# Shaping a nanobody interface against an ArsR family regulator

The starting design was a nanobody modelled against a bacterial ArsR family transcriptional regulator, with its CDR2 and CDR3 loops making most of the contact. All structures and binding effects described here are computational estimates that only experiments could confirm.

Target sequence: MMDRSQVEKISKALADETRLMIFEAISGKAEMNCGEIVELRGITPATVSHHLKILQEAGLIECHRSGQFVYSSALRNTIKEYTRALSRMARGGKSSSSRRVSMRGH

Starting nanobody: EVQLVESGGGLVQPGGSLRLSCVGSGRGLSKLNFGWYRQAPGQEPEFLARINPVSVANYADSVKGRFTISRDLAKSTVYLQMDYLKPEDTAVYYCNADNIFDGINAWGQGTQVTVSS

Predicted starting complex, target first:
């Protein structure tokens, strides 16, 4: 179960417009290399590397090196656990006796 | 700097269970990805499971549902719980820790798991 410290780490990683756009772009493909990300926003490779490090250390993406390039892919389980944790916090934790929830999710 | 020591391997009958431990030491352990791999003689290493810095796990299809990775941050230890073991699970099991952006890629020495009647 994801705790508050882990939720905070992920929230901080997502609290940047450029990093959100990078995460969204990576999530829309099976895998992206750093050159594709540079072209997406016209930002420098150093700036891309900085954002990827933050996303990886928050567990939102995984990265590997193949040849001279770093490739990134989204770790969808992290976002799934994060949204579940936020929902639990918004409901005040466990409450089995008063719950009447319209179930429509995404 | 980052050092990993595996333990918990041994001989077990088919259908049995084992829990492997990987104790880490060094700086920056909380920022590393940890994983378990195995290698049987004459085979290429096989990825099994990985746990990221926020303790979210992912698994190879071959072990999903039977193996569980977890961590205890206070003990700097990562575990692999292995259930319903089969003879084909026989291998040396390795723990790995990495952070590609800090140039860290550490491996333990391995622990033998043997599943036999």
């Amino acid at each position: 179960m994801m705790d508050r410290s882990q939720v905070e780490k992920i929230s901080k990683a997502l609290a940047d417009e450029t990093r959100l756009m990078i995460f969204e772009a990576i999530s829309g493909k099976a895998e992206m290399n750093c050159g594709e990300i540079v072209e997406l926003r016209g930002i420098t490779p150093a700036t891309v590397s900085h954002h990827l490090k933050i996303l990886q250390e928050a567990g939102l993406i995984e990265c590997h090196r193949s040849g001279q390039f770093v490739y990134s892919s989204a770790l969808r389980n992290t976002i799934k656990e994060y949204t579940r944790a936020l929902s639990r916090m918004a409901r005040g934790g466990k409450s089995s006796s008063s719950r009447r929830v319209s179930m429509r999710g995404h | 700097e980052v050092q990993l020591v595996e333990s918990g391997g041994g001989l077990v009958q088919p259908g049995g269970s084992l829990r492997l431990s990987c104790v880490g030491s060094g700086r920056g352990l909380s920022k590393l990805n940890f994983g378990w791999y195995r290698q049987a003689p004459g085979q290429e290493p096989e990825f099994l499971a990985r746990i990221n810095p926020v303790s979210v796990a992912n698994y190879a299809d071959s072990v999903k549902g039977r193996f569980t990775i977890s961590r205890d941050l206070a003990k700097s230890t990562v575990y692999l719980q292995m259930d319903y073991l089969k003879p084909e699970d026989t291998a040396v099991y390795y723990c790995n820790a990495d952070n590609i952006f800090d140039g860290i890629n550490a491996w333990g020495q391995g622990t033998q798991v043997t599943v036999s009647s």

Residues are numbered sequentially along each chain, not by an antibody scheme. In CDR2, Asn52 hydrogen-bonded to target Thr78 and the Gly59 backbone, while Val54 nestled among target Gln6, Lys9, Ile10 and Ala58. In CDR3, Ile100 and Phe101 covered a surface spanning a target helix and neighboring strands, and Asp102 paired with target Lys53. CDR1 contributed Lys31, which rested against target Glu57.

Each step made one or two substitutions in the nanobody and compared the result with the running best, initially the starting design.

## CDR3 and the target helix around Lys53

The first step was Phe101Leu, replacing a ring that lay against target Leu52, Lys53, Gln56 and Cys63. It was computed to be neutral and was not kept. Leucine reached the same residues, although Asn99 lost its hydrogen bond to target Glu57 and Ile100 its contact with target Arg65. An aromatic ring was apparently not essential here.

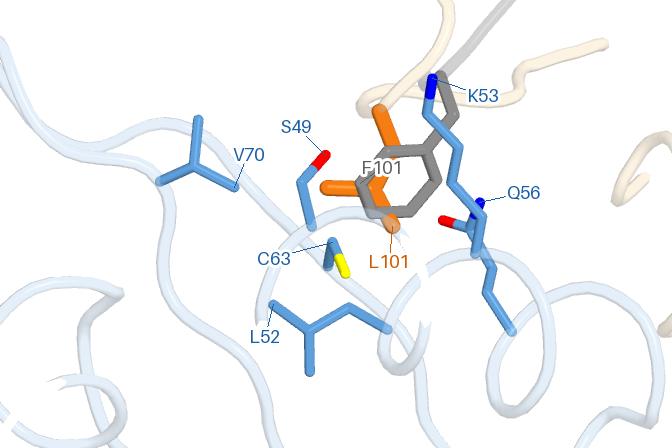
Phe101Leu near target Leu52, Lys53, Gln56 and Cys63, with the old side chain in gray, the new one in orange and target residues in blue. In every panel, a dashed line is a polar contact in that particular model; the discussion ignores those that don't recur across predictions.

The next step combined Phe101Leu with Asp102Ser. The aspartate formed a salt bridge with target Lys53, while also lying near the like-charged target Glu57. This pair was computed to be strongly unfavorable, and the nanobody could no longer be placed reliably. Since Phe101Leu alone had been tolerated, losing the salt bridge was the likelier cause, though the substitutions may have compounded each other.

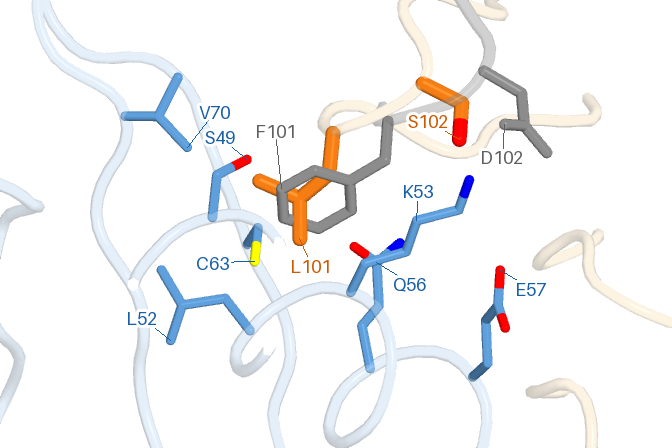
Phe101Leu and Asp102Ser near target Leu52, Lys53, Gln56 and Glu57.

## CDR2 beside target Leu75 and Asn77

Arg50Leu replaced a long, charged side chain that only grazed target Glu62. The substitution was computed to be favorable and entered the running best. Leu50 settled against target Leu75, as did Asn52. Burying this greasy target side chain probably outweighed the losses elsewhere: the contacts of Val54 with target Lys9 and Ile100 with target Arg65, and the hydrogen bond from Ser55 to target Gln6.

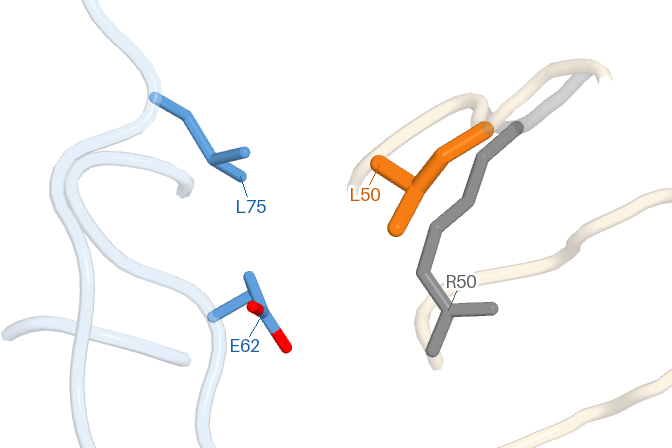
Arg50Leu beside target Glu62 and Leu75.

Leu50Phe and Val56Pro then altered the new contact with target Leu75 and a valine lying against target Asn77 and Thr78. Together they were computed to be highly unfavorable. No dependable binding position emerged. The larger ring might have crowded the interface, or proline might have distorted the loop, but this step could not distinguish the two.

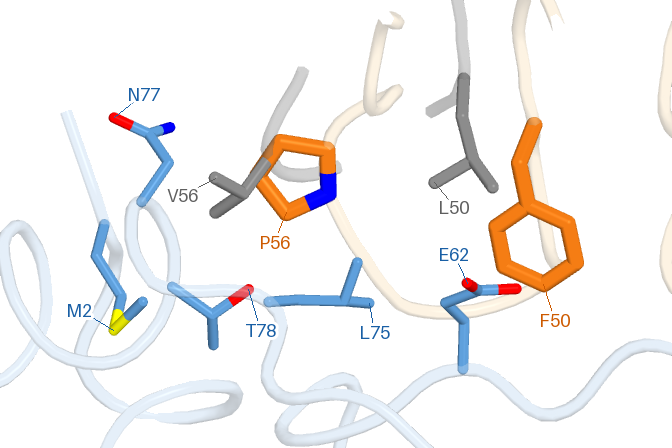
Leu50Phe and Val56Pro near target Glu62, Leu75, Asn77 and Thr78.

Asn58Tyr came with Asn99Asp. Asn58 touched target Leu75 and hydrogen-bonded to target Asn77, while Asn99 hydrogen-bonded to target Gln56 and Glu57. The combination was computed to be very unfavorable, leaving the binding arrangement uncertain. Aspartate would bring a negative charge close to Glu57, and tyrosine is much bulkier than asparagine, so either could have been responsible.

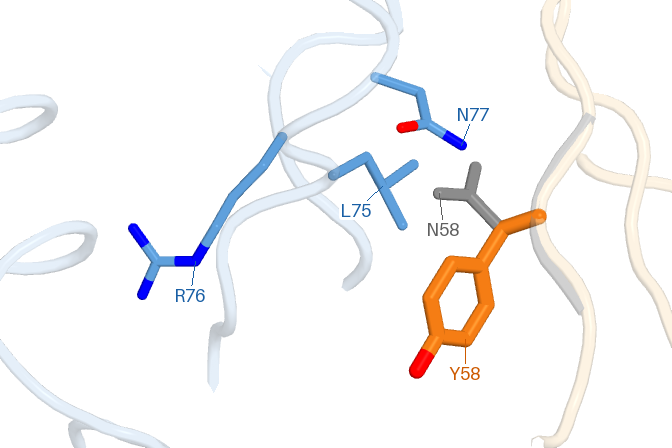
Asn58Tyr near target Leu75, Arg76 and Asn77, with the variant laid onto the earlier design's pose.

## Aromatic and polar contacts across the loops

Asp98Asn and Phe101Trp changed an aspartate that brushed target Cys63 and the ring lying against target Leu52, Lys53, Gln56 and Cys63. This step was computed to be favorable, and both were carried forward. Tryptophan kept those contacts and extended to target Ser49 and Val70, while Asn98 only skimmed target Gln56 and Cys63. Asn52 lost touch with target Leu75, and Asn99 its bond to Gln56. The broader ring plausibly filled the site better, but removing the charge at position 98 could also have helped.

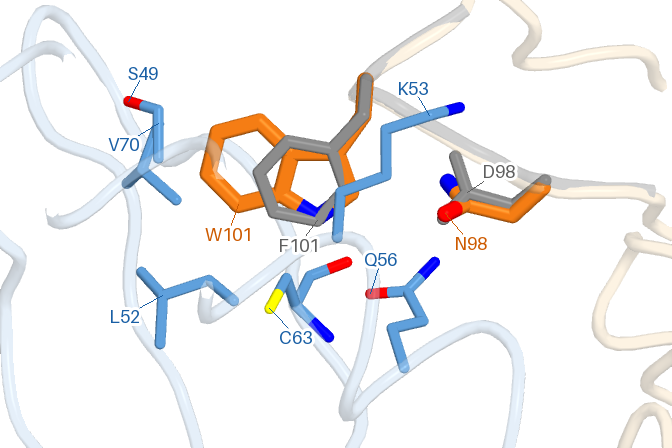
Phe101Trp and Asp98Asn, with target Ser49, Leu52, Lys53, Gln56, Cys63 and Val70.

Asn52Ile and Asn99Gly followed. Asn52 hydrogen-bonded to target Thr78 and the Gly59 backbone, and Asn99 to target Glu57. The result was computed to be strongly unfavorable, with no trustworthy model of the complex. Neither replacement has a side chain capable of hydrogen bonding, and glycine may also have loosened CDR3. Their separate effects were unknown.

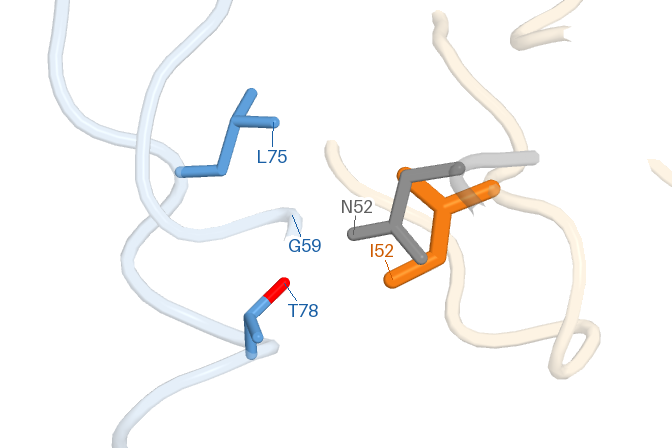
Asn52Ile beside target Gly59, Leu75 and Thr78.

Another step paired Asn52Tyr with Asn58Tyr, replacing the asparagine bonded to target Gly59 and Thr78 and the one lying against target Leu75 and bonded to Asn77. These were computed to be highly unfavorable, and the nanobody's placement became doubtful. Tyrosine can hydrogen-bond, but its hydroxyl sits far from the backbone, so it probably could not reproduce asparagine's short-range geometry at one or both sites.

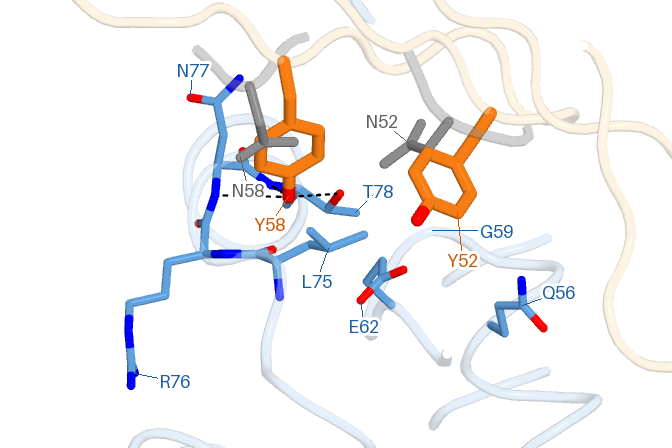
Asn52Tyr and Asn58Tyr near target Gly59, Leu75, Asn77 and Thr78.

## The target strand from Glu62 to Arg65

Asn33Ser in CDR1 was made with Asn99Met. Asn33 had only glancing contact with target Gln56, Ile61 and Glu62, while Asn99 was bonded to target Glu57. The pair was computed to be favorable and joined the running best. Ser33 hydrogen-bonded to Glu62, and Met99 lay along Gln56 and Glu57, whose side chains have nonpolar stems.

Asn98 also gained a bond to target Glu62, Leu50 closed against it, and Asn52 regained target Leu75. Lys31 left target Glu57, and Trp101 eased away from target Gln56. A better fit around Glu62 may explain the gain, though neither substitution could be credited alone. Position 99 evidently did not require a side-chain hydrogen bond.

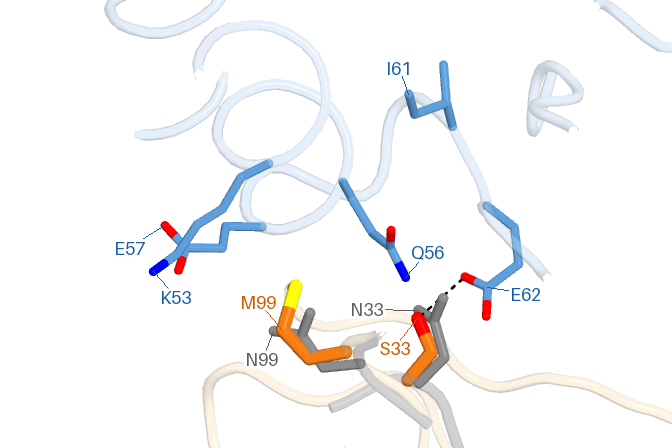
Asn33Ser and Asn99Met near target Gln56, Glu57, Ile61 and Glu62.

Ile100Val shortened a side chain that contacted target Cys63, His64, Arg65 and Val70. Its effect was computed to be negligible, and isoleucine stayed. Valine retained Cys63 and Val70, suggesting that the reach to His64 and Arg65 added little.

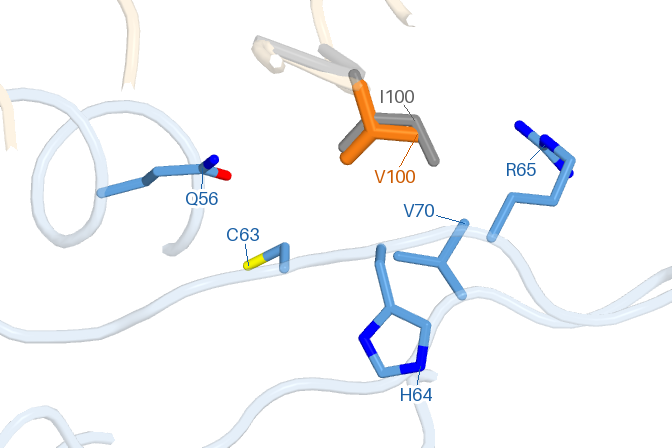
Ile100Val beside target Cys63, His64, Arg65 and Val70.

## The CDR2 face and its neighbors

Pro53Val and Asn58Gly replaced a proline resting against target Glu57 and the asparagine bonded to target Asn77. This step was computed to be very unfavorable. Val53 still met Glu57, but Gly58 lost the bond and only brushed target Leu75. Val56 gained contact with Leu75, while Val54 withdrew from target Ile10 and Ala58 and Asn98 lost its bond to target Glu62. Both substitutions allow more backbone freedom, which may have let CDR2 slip.

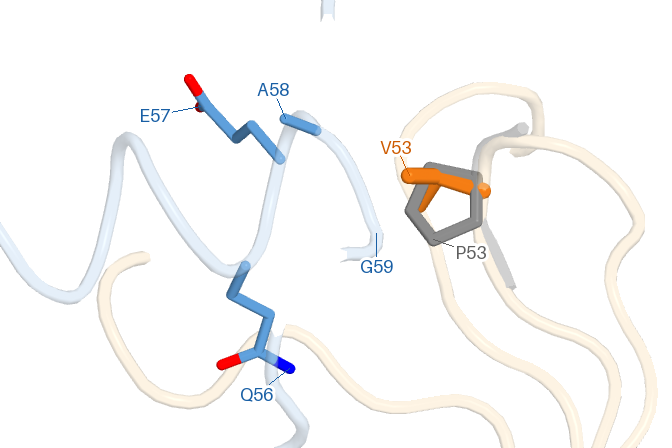
Pro53Val near target Gln56, Glu57, Ala58 and Gly59.

Leu50Phe was then tried alone, where leucine lay against target Glu62 and Leu75. It was computed to be strongly unfavorable. Phenylalanine touched both residues, and the only contact lost was between Asn52 and Leu75. That hardly explains so large an effect, though the rigid ring may have fitted poorly. This substitution could have been enough to account for the earlier result with Val56Pro.

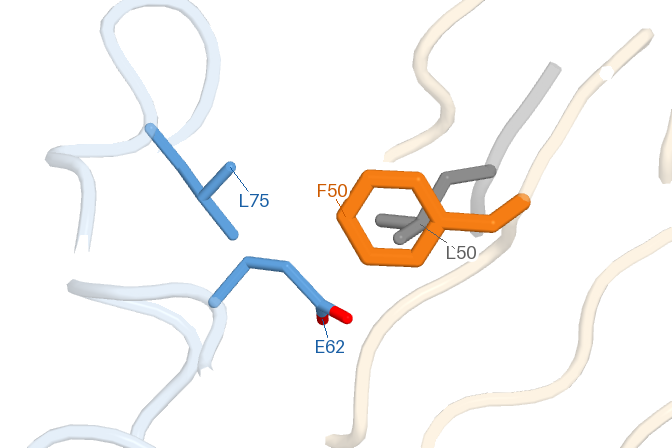
Leu50Phe beside target Glu62 and Leu75.

Ser33Ala and Val56Ile changed the serine bonded to target Glu62 and the valine contacting target Asn77, Thr78 and Glu81. They were computed to be unfavorable. Ile56 kept those contacts and added target Met2, whereas Ala33 scarcely reached Glu62. Losing the hydroxyl's hydrogen bond was the more evident cost, but an awkward isoleucine could not be excluded.

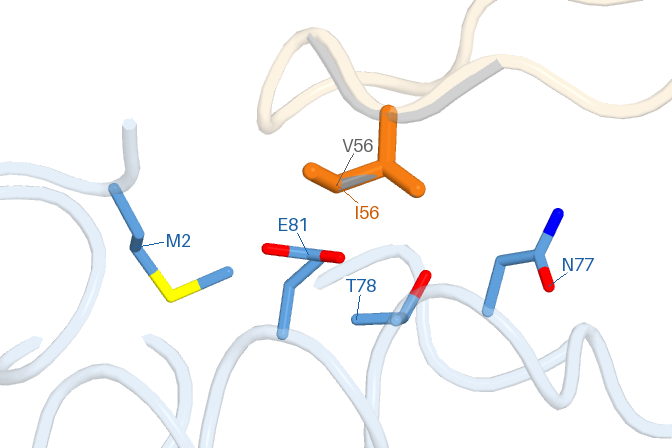
Val56Ile near target Met2, Asn77, Thr78 and Glu81.

Ala57Pro was combined with Asp102His. The alanine's backbone hydrogen-bonded to target Asn77, and the aspartate held the salt bridge with target Lys53. This pair, too, was computed to be unfavorable. Pro57 preserved the backbone bond, while His102 lay against Lys53 and hydrogen-bonded to target Glu57. Trp101 regained target Gln56 but lost a contact it had acquired with target Cys34. As with Asp102Ser, the missing charge pair was a plausible cause, although proline may have added strain.

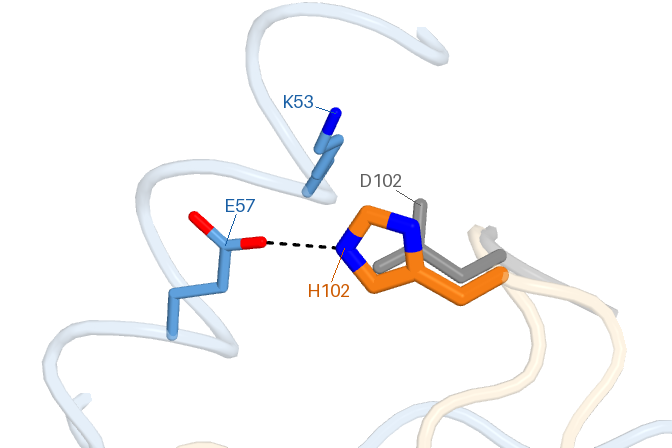
Asp102His beside target Lys53 and Glu57.

Val56Gly and Ala57Phe altered adjacent residues, the valine against target Asn77, Thr78 and Glu81 and the alanine bonded through its backbone to Asn77. The outcome was computed to be highly unfavorable. Gly56 merely grazed Thr78, and Phe57 lost the bond, staying only loosely near Asn77. Val54 also left target Ile10, though Asn98 gained a bond to target Gln56. The extra bulk at position 57 apparently could not replace the close fit this stretch had given up.

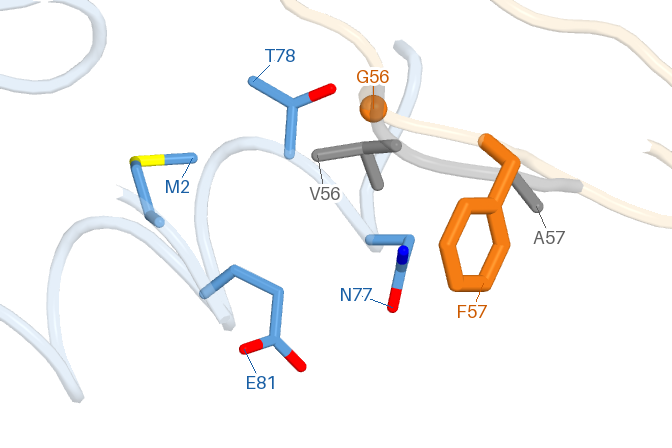
Val56Gly and Ala57Phe near target Met2, Asn77, Thr78 and Glu81.

## CDR1 and CDR2 along the binding face

Ser30Asp placed a charge at a CDR1 position with no persistent target contact. It was computed to be neutral and was not adopted. Aspartate also stayed clear of the target, which probably explained the indifference.

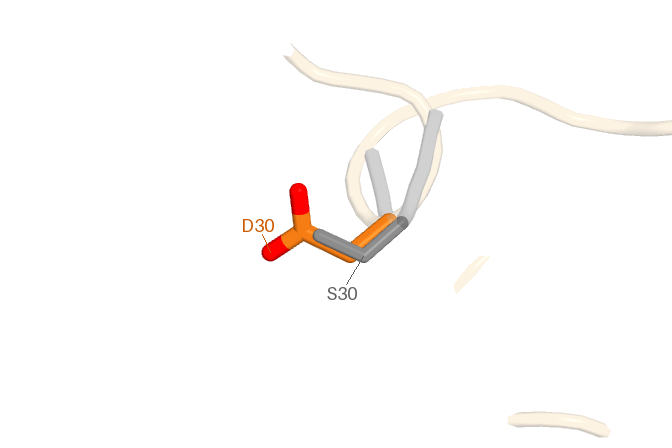
Ser30Asp, with no target residue close enough to be drawn.

Pro53Glu replaced the proline lying against target Glu57. This was computed to be strongly unfavorable, and no reliable docking arrangement was found. Repulsion between the glutamates may have contributed. The earlier Pro53Val variant had also fared poorly without adding charge, so proline's hold on the loop's shape might matter as well, although that variant included Asn58Gly.

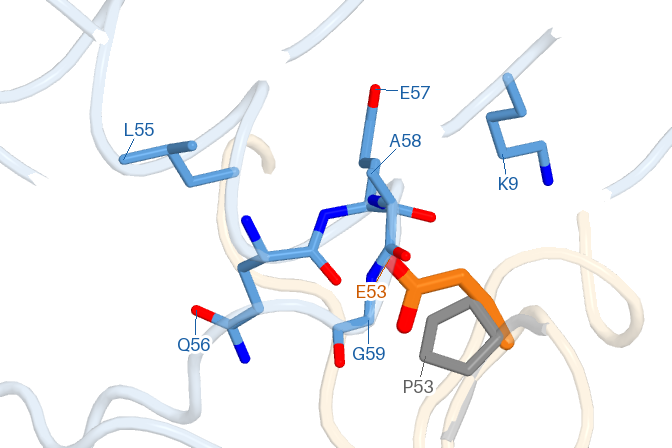
Pro53Glu near target Lys9, Gln56, Glu57 and Ala58, with the variant laid onto the earlier design's pose.

Leu50Arg restored the original residue in place of the leucine touching target Glu62 and Leu75. The reversion was computed to be unfavorable. Arginine now formed a salt bridge with Glu62 but gave up Leu75, and Trp101 lost target Cys34. A charge pair must repay the cost of shedding water, and here it seemed worth less than a well-fitted hydrophobic contact.

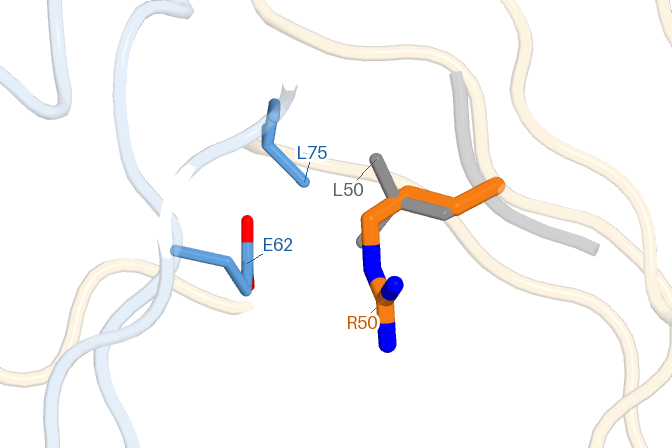
Leu50Arg beside target Glu62 and Leu75.

Ser55Leu enlarged a residue that by now only brushed target Gln6. It was computed to make no appreciable difference, so serine remained. Leucine was just as loosely placed, and Trp101 lost target Cys34. The added hydrophobic surface seemingly found nothing to cover.

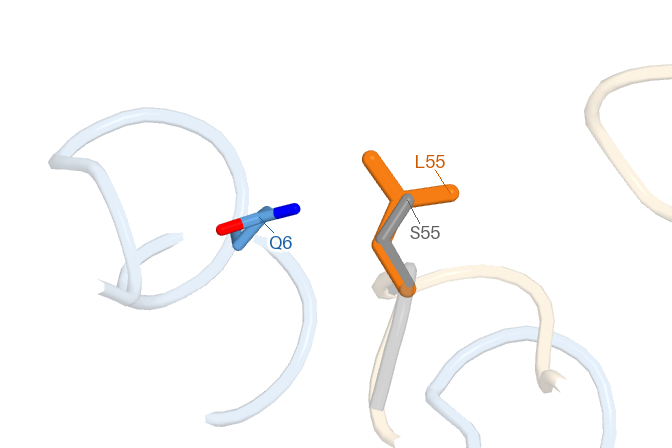
Ser55Leu beside target Gln6.

## What this target wants from a binder

The best design overall carried Asn33Ser, Arg50Leu, Asp98Asn, Asn99Met and Phe101Trp. It had a confidently modelled interface and was computed to be much more favorable than the start.

Final nanobody: EVQLVESGGGLVQPGGSLRLSCVGSGRGLSKLSFGWYRQAPGQEPEFLALINPVSVANYADSVKGRFTISRDLAKSTVYLQMDYLKPEDTAVYYCNANMIWDGINAWGQGTQVTVSS

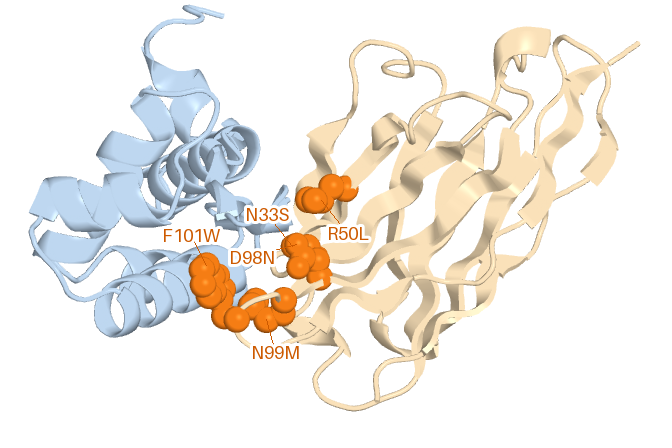
The whole final complex, with the target in pale blue, the nanobody in pale orange and side chains that differ from the start as orange spheres.

In CDR3, the predictions favored a large hydrophobic residue at position 101, with tryptophan spanning target Ser49, Leu52, Lys53, Cys63 and Val70. They also favored methionine at 99 along target Gln56 and Glu57, and aspartate at 102 facing target Lys53. Around target Glu62, the preferred design used the small, neutral hydrogen-bond donors Ser33 and Asn98. Most of these preferences came from paired substitutions and were not isolated.

The clearest preference was at position 50, where leucine against target Leu75 outperformed both arginine and phenylalanine. Elsewhere in CDR2, the predictions favored keeping Pro53, compact nonpolar residues at 56 and 57, and the short hydrogen-bonding side chains Asn52 and Asn58. Val54 also contributed contacts but was never varied. Positions 30, 55 and 100 tolerated the substitutions tried without benefiting.

The predictions argued against bulky rings or glycine along the CDR2 contact face, new acidic residues beside target Glu57, and giving up the salt bridge to target Lys53.